# Mutating a helical minibinder against an AraC family ligand binding domain

The starting design was a 90-residue minibinder that laid two helices against an AraC family ligand binding domain-containing protein from Bacteroidaceae.

Target sequence: MTRLPRHRVSDISETGIRLRLFSPDNIRETPVNYVHQDDYYIFGFIESGTCNIRIDFKDYELAVNKTALILPGQVHCFTHSDQLSAYLLMIDSVFVEETSQRAFEQYTLTSQLICLSPQQQFSIAAITSSP

Starting binder sequence: RRRRRRRRRRRIIIIIIKAHRLYMFFIEAFFSLIAERDDDDGDEDDDVVRELRRLYREYEEEKPEFPDRSDRNLERLIRRVEEEEEEEEE

Co-folded model of the target and the binder:
């Protein structure tokens, strides 16, 4: 059995936080398409377009009305994207409050995506377009 | 000095600030979703639902302090970038 890759926050960021930007115009920044896990949290914010991701043997489609939560140790890979413009936020677990960590763990037992209201979608756009 | 290093550090700080805003947004959106749970769906006996409600109440008790704690985390990250700049100057 091939060893499952485990990405570490120290390999991606000196600060423990990294923000990756995907766009249709930047083909050099593409989502990780092989099966792996991380030792950090991932939060996915879609600006436009769509992408598909498999997390813990389930397939999900992301679009502007949804955001994704991936916990440390969850096995995942991106399987497809279409005209994707998105932000991928990676945060060391030391920066996530304990109550939030516990809530995320409980939530992901039965769910994985967070549905966003139109107002919340607008709020994301305001944050990502600010200087 | 090197304009390239100054622009890189400014970009790192900008990214950290934007990341912090996105994180705080996610936290608020997540717990708002949990708070929207209705007793109408009749899932009071579901262990996951019960635990999420307990954790939401804990979050509510901590909510006045969340912005301050998150701002302290942001300050630590910015200071770390600034300390790397000082180390390079020595």
């Amino acid at each position: 059995m091939t060893r499952l890759p485990r990405h570490r926050v120290s390999d991606i960021s000196e600060t423990g936080i990294r923000l990756r930007l995907f766009s249709p115009d930047n083909i050099r920044e593409t989502p990780v398409n092989y099966v792996h896990q991380d030792d950090y949290y991932i939060f996915g914010f879609i600006e436009s377009g769509t992408c598909n991701i498999r997390i813990d043997f389930k397939d999900y489609e992301l679009a502007v009305n949804k955001t994704a939560l991936i916990l440390p140790g969850q096995v995942h890979c991106f399987t497809h994207s279409d005209q994707l413009s998105a932000y991928l936020l990676m945060i060391d677990s030391v920066f996530v409050e304990e109550t939030s960590q516990r809530a995320f763990e409980q939530y992901t037992l039965t769910s994985q995506l967070i549905c966003l209201s139109p107002q919340q979608q607008f709020s994301i756009a305001a944050i990502t377009s600010s200087p | 000095r090197r304009r390239r290093r100054r622009r890189r550090r400014r970009r790192i700080i900008i990214i950290i600030i934007k990341a912090h805003r996105l994180y705080m947004f996610f936290i608020e959106a997540f717990f708002s979703l949990i708070a929207e749970r209705d007793d109408d769906d009749g899932d009071e006996d579901d262990d996951v639902v019960r635990e999420l409600r307990r954790l939401y109440r804990e979050y509510e008790e901590e909510k006045p302090e969340f912005p301050d704690r998150s701002d302290r985390n942001l300050e630590r990250l910015i200071r770390r970038v600034e300390e790397e700049e000082e180390e390079e100057e020595e």

The first helix presented L22, Y23, F25, F26 and F30 to a largely hydrophobic surface that included the target's F43, F45, I91, F104 and I114. The second rested L52 and L55 near the target's A103, while its E58 and E62 hydrogen-bonded to the target's T99.

Nothing here was measured: the structures were predicted, and every effect on binding was a computed judgment of the modelled interface. Each candidate was made from the running best and compared with it. All mutations were in the binder.

## Candidate 1: I to R at position 17, L to Q at position 33

These mutations left predicted binding about the same, and neither was kept. Position 17 had no consistent contact with the target as either residue. L33 had rested against the target's Y107 and I114. Glutamine still touched I114 and hydrogen-bonded to Y107 and the backbone of C115, so polar contacts may have made up for lost packing.

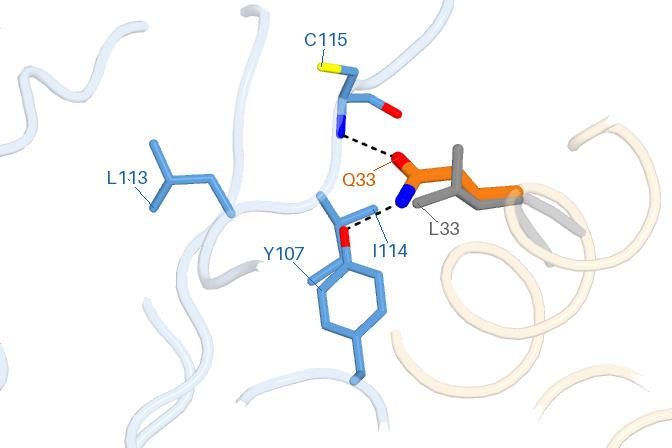
L to Q at position 33, with the old side chain in gray, the new one in orange and the target's Y107, I114 and C115 in blue. These views use one predicted model apiece and draw its polar contacts as dashes; the text counts only contacts that most of the models share.

## Candidate 2: F to L at position 26, F to K at position 31

This candidate ranked far lower and was dropped. F26 had reached the target's F43, F45, T67, L69, F104 and I114, whereas leucine reached only F43 and I114. F31 had covered the target's S100 and A103, but lysine found no stable partner. Giving up that nonpolar cover for a flexible, charged chain may have been costly, although neither mutation was tested alone.

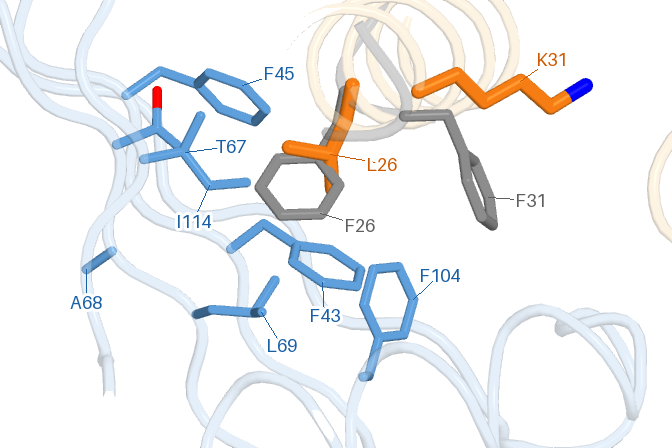
F to L at position 26 and F to K at position 31, with the target's F43, F45, F104 and I114.

## Candidate 3: I to F at position 27, A to G at position 29

The predicted effect was strongly negative, so the starting design remained the running best. I27 had packed against the target's F104, while phenylalanine only grazed S100. Position 29 made slight contact either way, but glycine tends to destabilize helices. Lost packing, a looser helix or both could have been responsible.

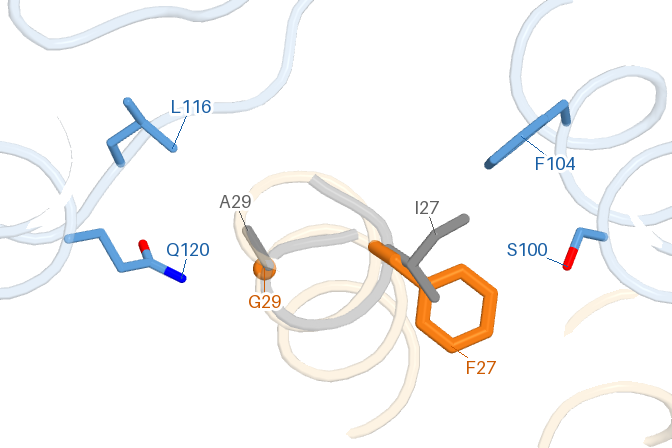
I to F at position 27 and A to G at position 29, near the target's S100, F104, L116 and Q120.

## Candidate 4: Y to F at position 23, L to D at position 33

The ranking hardly moved, and the pair was not carried forward. F23 met the same target residues as tyrosine, F43, I91 and V96, suggesting that the hydroxyl was dispensable here. D33 stayed against the target's I114 and hydrogen-bonded to Y107, another sign that this position could accept a polar group.

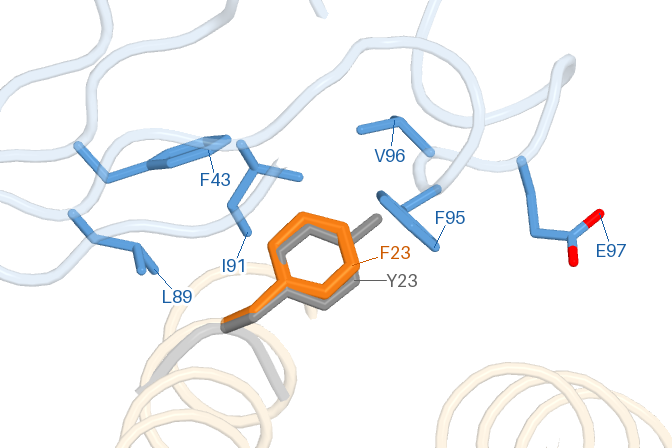
Y to F at position 23, among the target's F43, I91 and V96.

## Candidate 5: Y to I at position 23, L to F at position 52

These mutations were predicted to impair binding severely and were discarded. The binder could no longer be placed reliably, so its new contacts were unknown. Isoleucine lacked the flat ring that had lain against the target's F43, I91 and V96. Phenylalanine may also have been too bulky where L52 had fitted against the target's A103, Q106 and Y107.

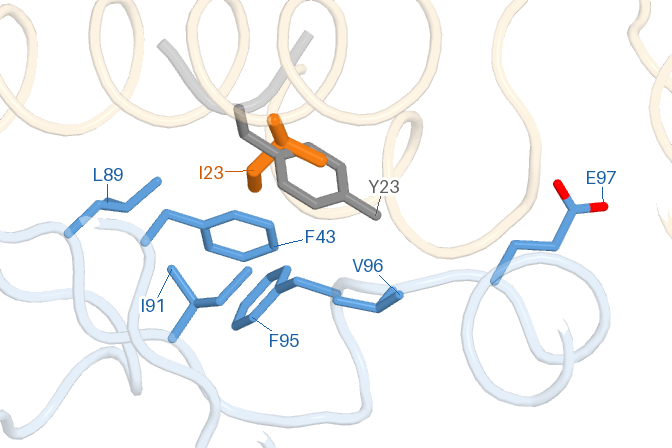
Y to I at position 23, with the target's F43, I91 and V96.

## Candidate 6: A to I at position 29, E to Y at position 51

The candidate ranked lower and was set aside. I29 packed against the target's L116 and Q120, which alanine had only brushed, and Y51 kept the glutamate's contact with the target's Q106. However, the binder's F25 lost the target's F45 and L116. The larger residue at 29 may have displaced its neighbour, trading away useful packing.

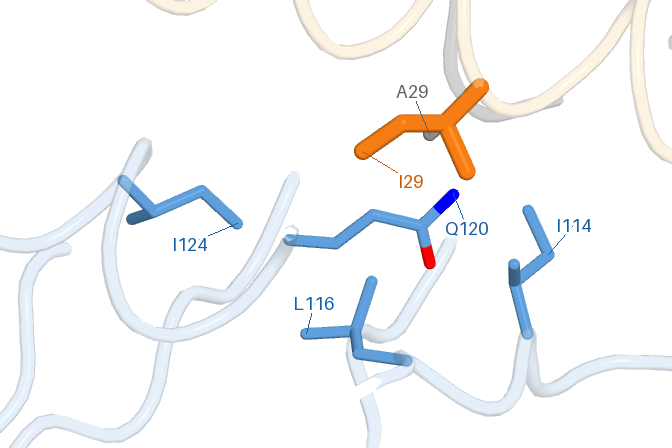
A to I at position 29, beside the target's L116 and Q120.

## Candidate 7: I to L at position 16, F to L at position 26

This pair was predicted to improve binding and became the running best. L16 kept the contact with the target's T15 and also reached the target's I17. Leucine favors helices more than isoleucine does, which may have helped. L26 held only the target's F43 and F45, so its contacts did not explain the gain. Since the same leucine had appeared in candidate 2, suspicion for that decline shifted toward K31.

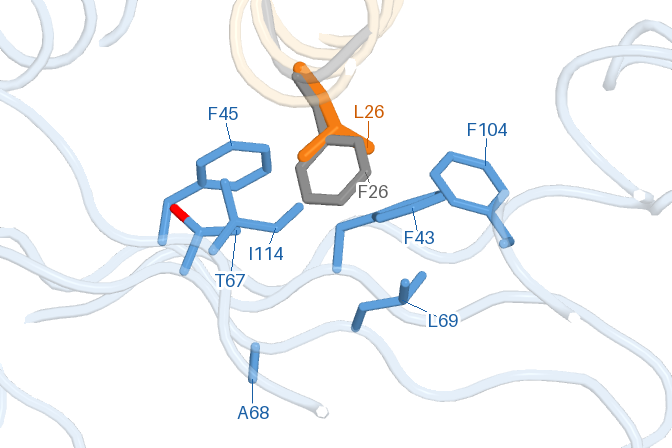
F to L at position 26, with the target's F43, F45, T67, L69, F104 and I114.

## Candidate 8: F to L at position 30, V to Q at position 81

Predicted binding fell sharply, and neither mutation was retained. L30 touched the same target residues as phenylalanine, A103, F104, Y107 and I114, and Q81 gained a hydrogen bond to the target's T15, which valine had scarcely reached. These contacts offered no clear explanation. Leucine may have filled the site less fully, and the binder's L16, K18 and L26 each lost a partner, hinting at a shifted helix.

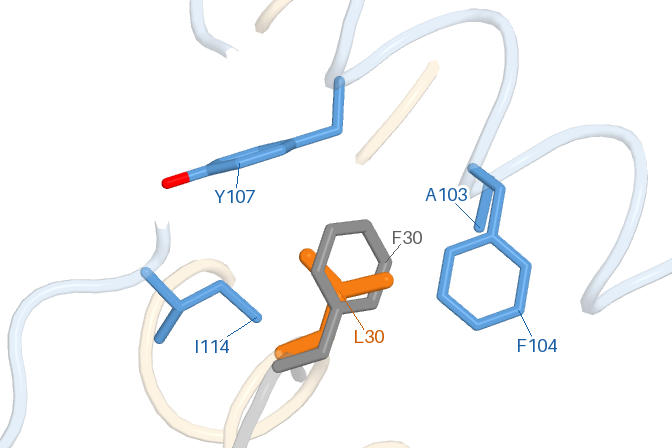
F to L at position 30, against the target's A103, F104, Y107 and I114.

## Candidate 9: H to F at position 20, S to R at position 70

The predicted effect was positive, and both mutations joined the running best. H20 had made no lasting contact, whereas F20 settled on the target's I17 and F95, nonpolar side chains well suited to a phenyl ring. The binder's L16 and L77 lost that I17, while its E58 gained a salt bridge to the target's R102. Position 70 had no steady partner before or after, making F20 the likelier, though unproven, contributor.

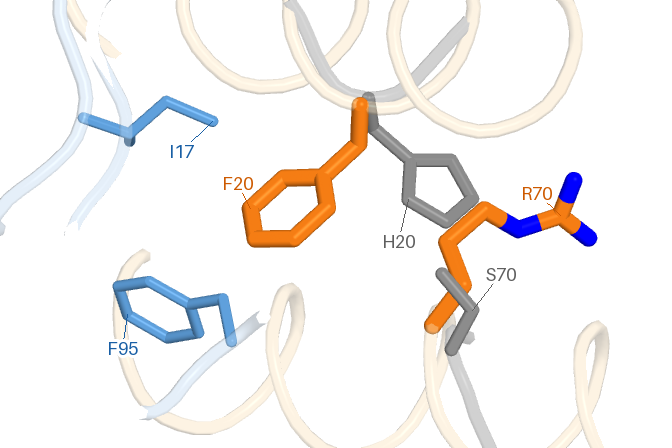
H to F at position 20 and S to R at position 70, with the target's I17 and F95.

## Candidate 10: Y to L at position 23, A to V at position 29

The combination ranked lower and was not kept. In the running best, Y23 packed against the target's I91 and V96 and hydrogen-bonded to E97. Leucine touched F43 and I91 but lost V96 and the hydrogen bond, and the binder's I27 left the target's F104. V29 gained firmer contact with the target's Q120, but valine is a poorer helix former than alanine, so either mutation could have hurt.

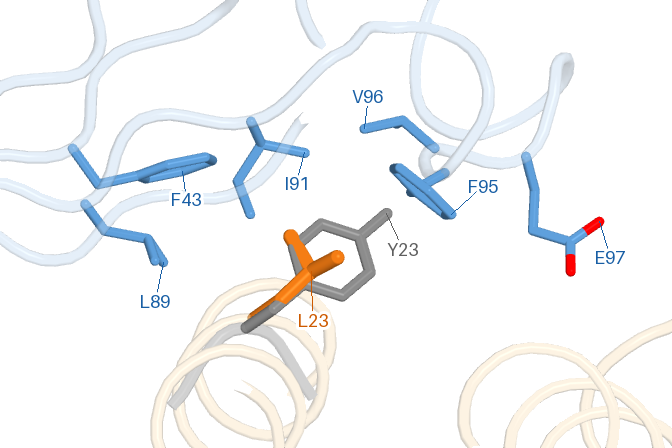
Y to L at position 23, near the target's F43, I91, V96 and E97.

## Candidate 11: Y to L at position 23, L to V at position 77

These mutations were predicted to impair binding, leaving the running best unchanged. L23 met the target's F43, I91 and F95, again without V96 or E97, and the binder's I27 again lost the target's F104. V77 preserved leucine's contacts with the target's T15 and F95. The repeated losses pointed tentatively to position 23.

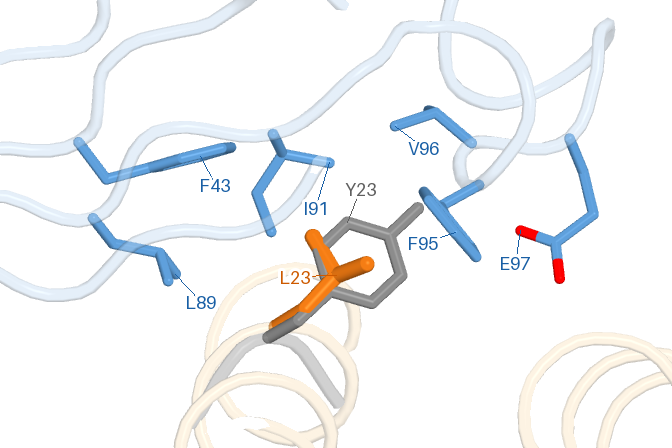
Y to L at position 23, with the target's F43, I91, F95, V96 and E97.

## Candidate 12: Y to L at position 23, R to F at position 37

Predicted binding was essentially unchanged, and the pair was passed over. This time L23 kept the target's V96 and touched F43, while losing I91 and E97. In the binder's loop, F37 packed against the target's Y107, which arginine had only skimmed. That aromatic contact, or the retained V96, may have offset a cost of leucine.

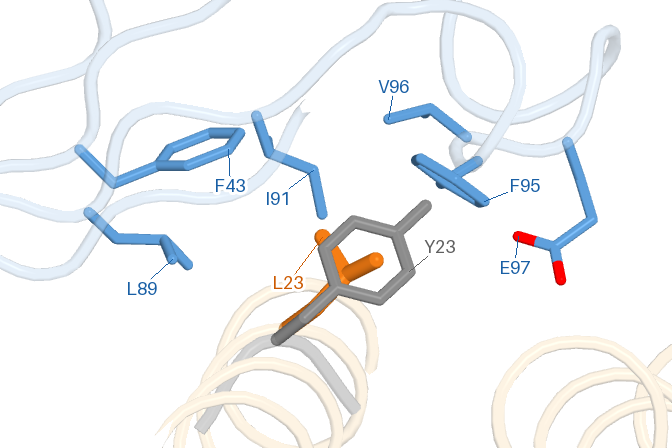
Y to L at position 23, shown with the target's F43, I91 and V96.

## Candidate 13: R to I at position 21, F to N at position 30

This candidate ranked much lower and was abandoned. No dependable bound arrangement emerged. R21 had only lightly touched the target's I127 and S130, while F30 had been seated among A103, F104, Y107 and I114. A small polar amide was a poor match for that hydrophobic site, making N30 the more plausible cause.

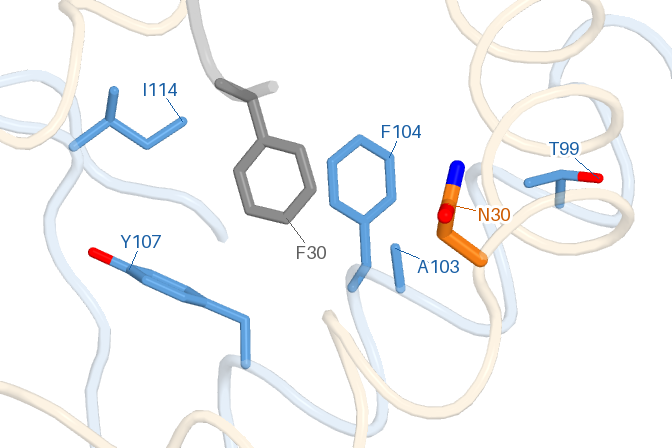
F to N at position 30, laid onto the earlier design's pose beside the target's A103, F104, Y107 and I114.

## Candidate 14: L to Y at position 26, L to W at position 33

The predicted effect was neutral, so both leucines stayed. Y26 extended beyond the target's F43 and F45 to T67, F104 and I114. W33 kept the target's Y107 and I114, reached C115 and hydrogen-bonded to Y107. Meanwhile, the binder's F20 lost the target's F95, and its E58 lost the salt bridge to R102. Gains from the larger rings may have been cancelled by these losses.

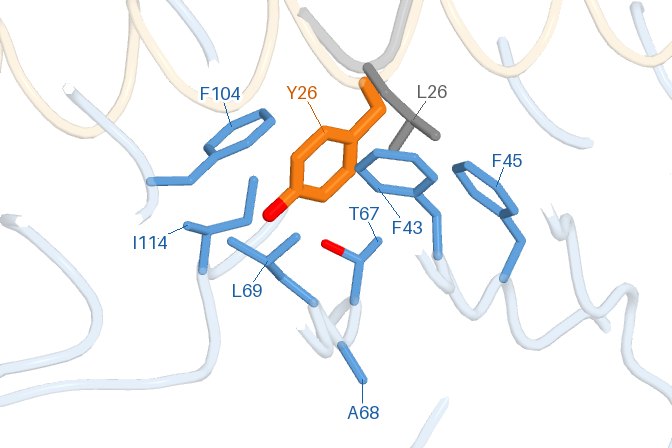
L to Y at position 26, among the target's F43, F45, T67, F104 and I114.

## Candidate 15: Y to L at position 23, L to E at position 33

Together these had a negative predicted effect and were rejected. L23 kept only the target's I91, and the binder's I27 once more lost the target's F104. E33 hydrogen-bonded to the target's Y107 and C115 backbone but gave up packing on I114. Because glutamine and aspartate had been tolerated at 33, the missing ring at 23 seemed the likelier problem.

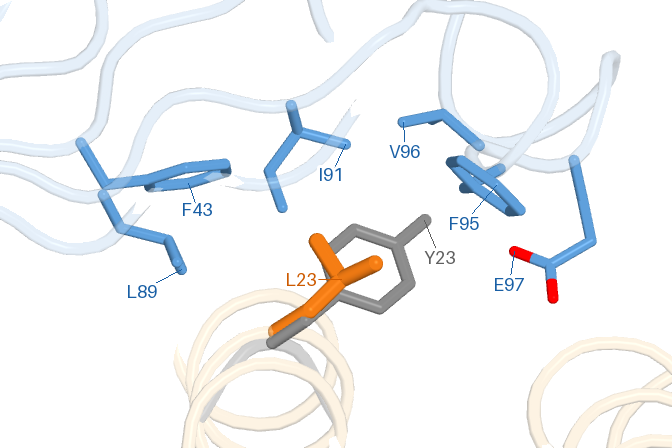
Y to L at position 23, beside the target's I91, V96 and E97.

## Candidate 16: L to K at position 26, R to P at position 80

The pair was predicted to impair binding greatly and was not adopted. The binder's position on the target became uncertain. Lysine brought a charge to where leucine had met the target's F43 and F45. Proline replaced an arginine that had hydrogen-bonded to the backbone of the target's E14, and it could also have disrupted the second helix. Either might have sufficed.

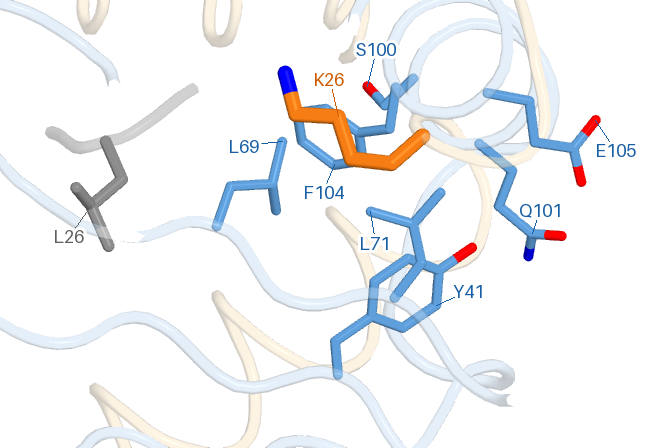
L to K at position 26, laid onto the earlier design's pose near the target's Y41, L69, L71 and F104.

## The final design

Candidate 9 was the best overall, ranking higher than the start with a confidently predicted interface. It carried I to L at position 16, H to F at position 20, F to L at position 26 and S to R at position 70.

Final binder sequence: RRRRRRRRRRRIIIILIKAFRLYMFLIEAFFSLIAERDDDDGDEDDDVVRELRRLYREYEEEKPEFPDRRDRNLERLIRRVEEEEEEEEE

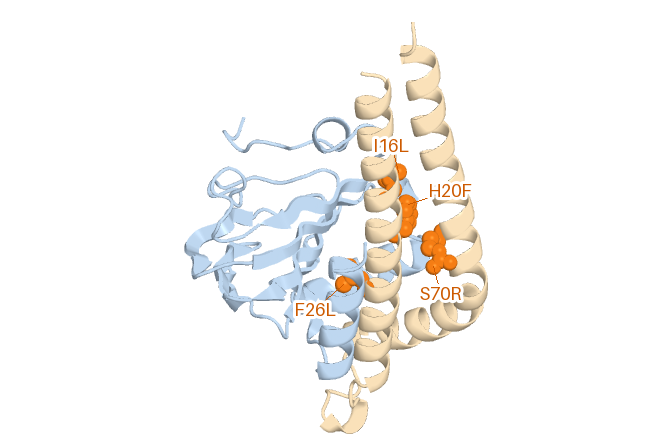
The whole final complex, with the target in pale blue, the binder in pale orange and the side chains that differ from the start as orange spheres.

## What the predictions favored for this target

Mutations came in pairs, so preferences at single positions remained inferences. The predictions favored a hydrophobic first helix: phenylalanine at 30 against the target's F104, Y107 and I114, an aromatic ring at 23 against I91 and V96, and phenylalanine at 20 over I17 and F95. Leucine was enough at 26, against the target's F43 and F45, and aromatic rings also fitted. The best design retained I27 and F31 and had leucine at 16, while position 33 tolerated both polar and bulky residues.

The binder's L22, F25 and L55 supplied further packing, and its E58, E62 and R69 made polar links to the target's T99, R102 and E97, but none was mutated.

The predictions argued for avoiding lysine at 26 or 31, smaller residues at 30, phenylalanine at 27 or 52 and proline at 80. Aliphatic residues at 23 usually accompanied a lower rank, and every replacement of alanine at 29 did. Added contacts alone were a poor guide, especially when they came with lost packing elsewhere on the first helix.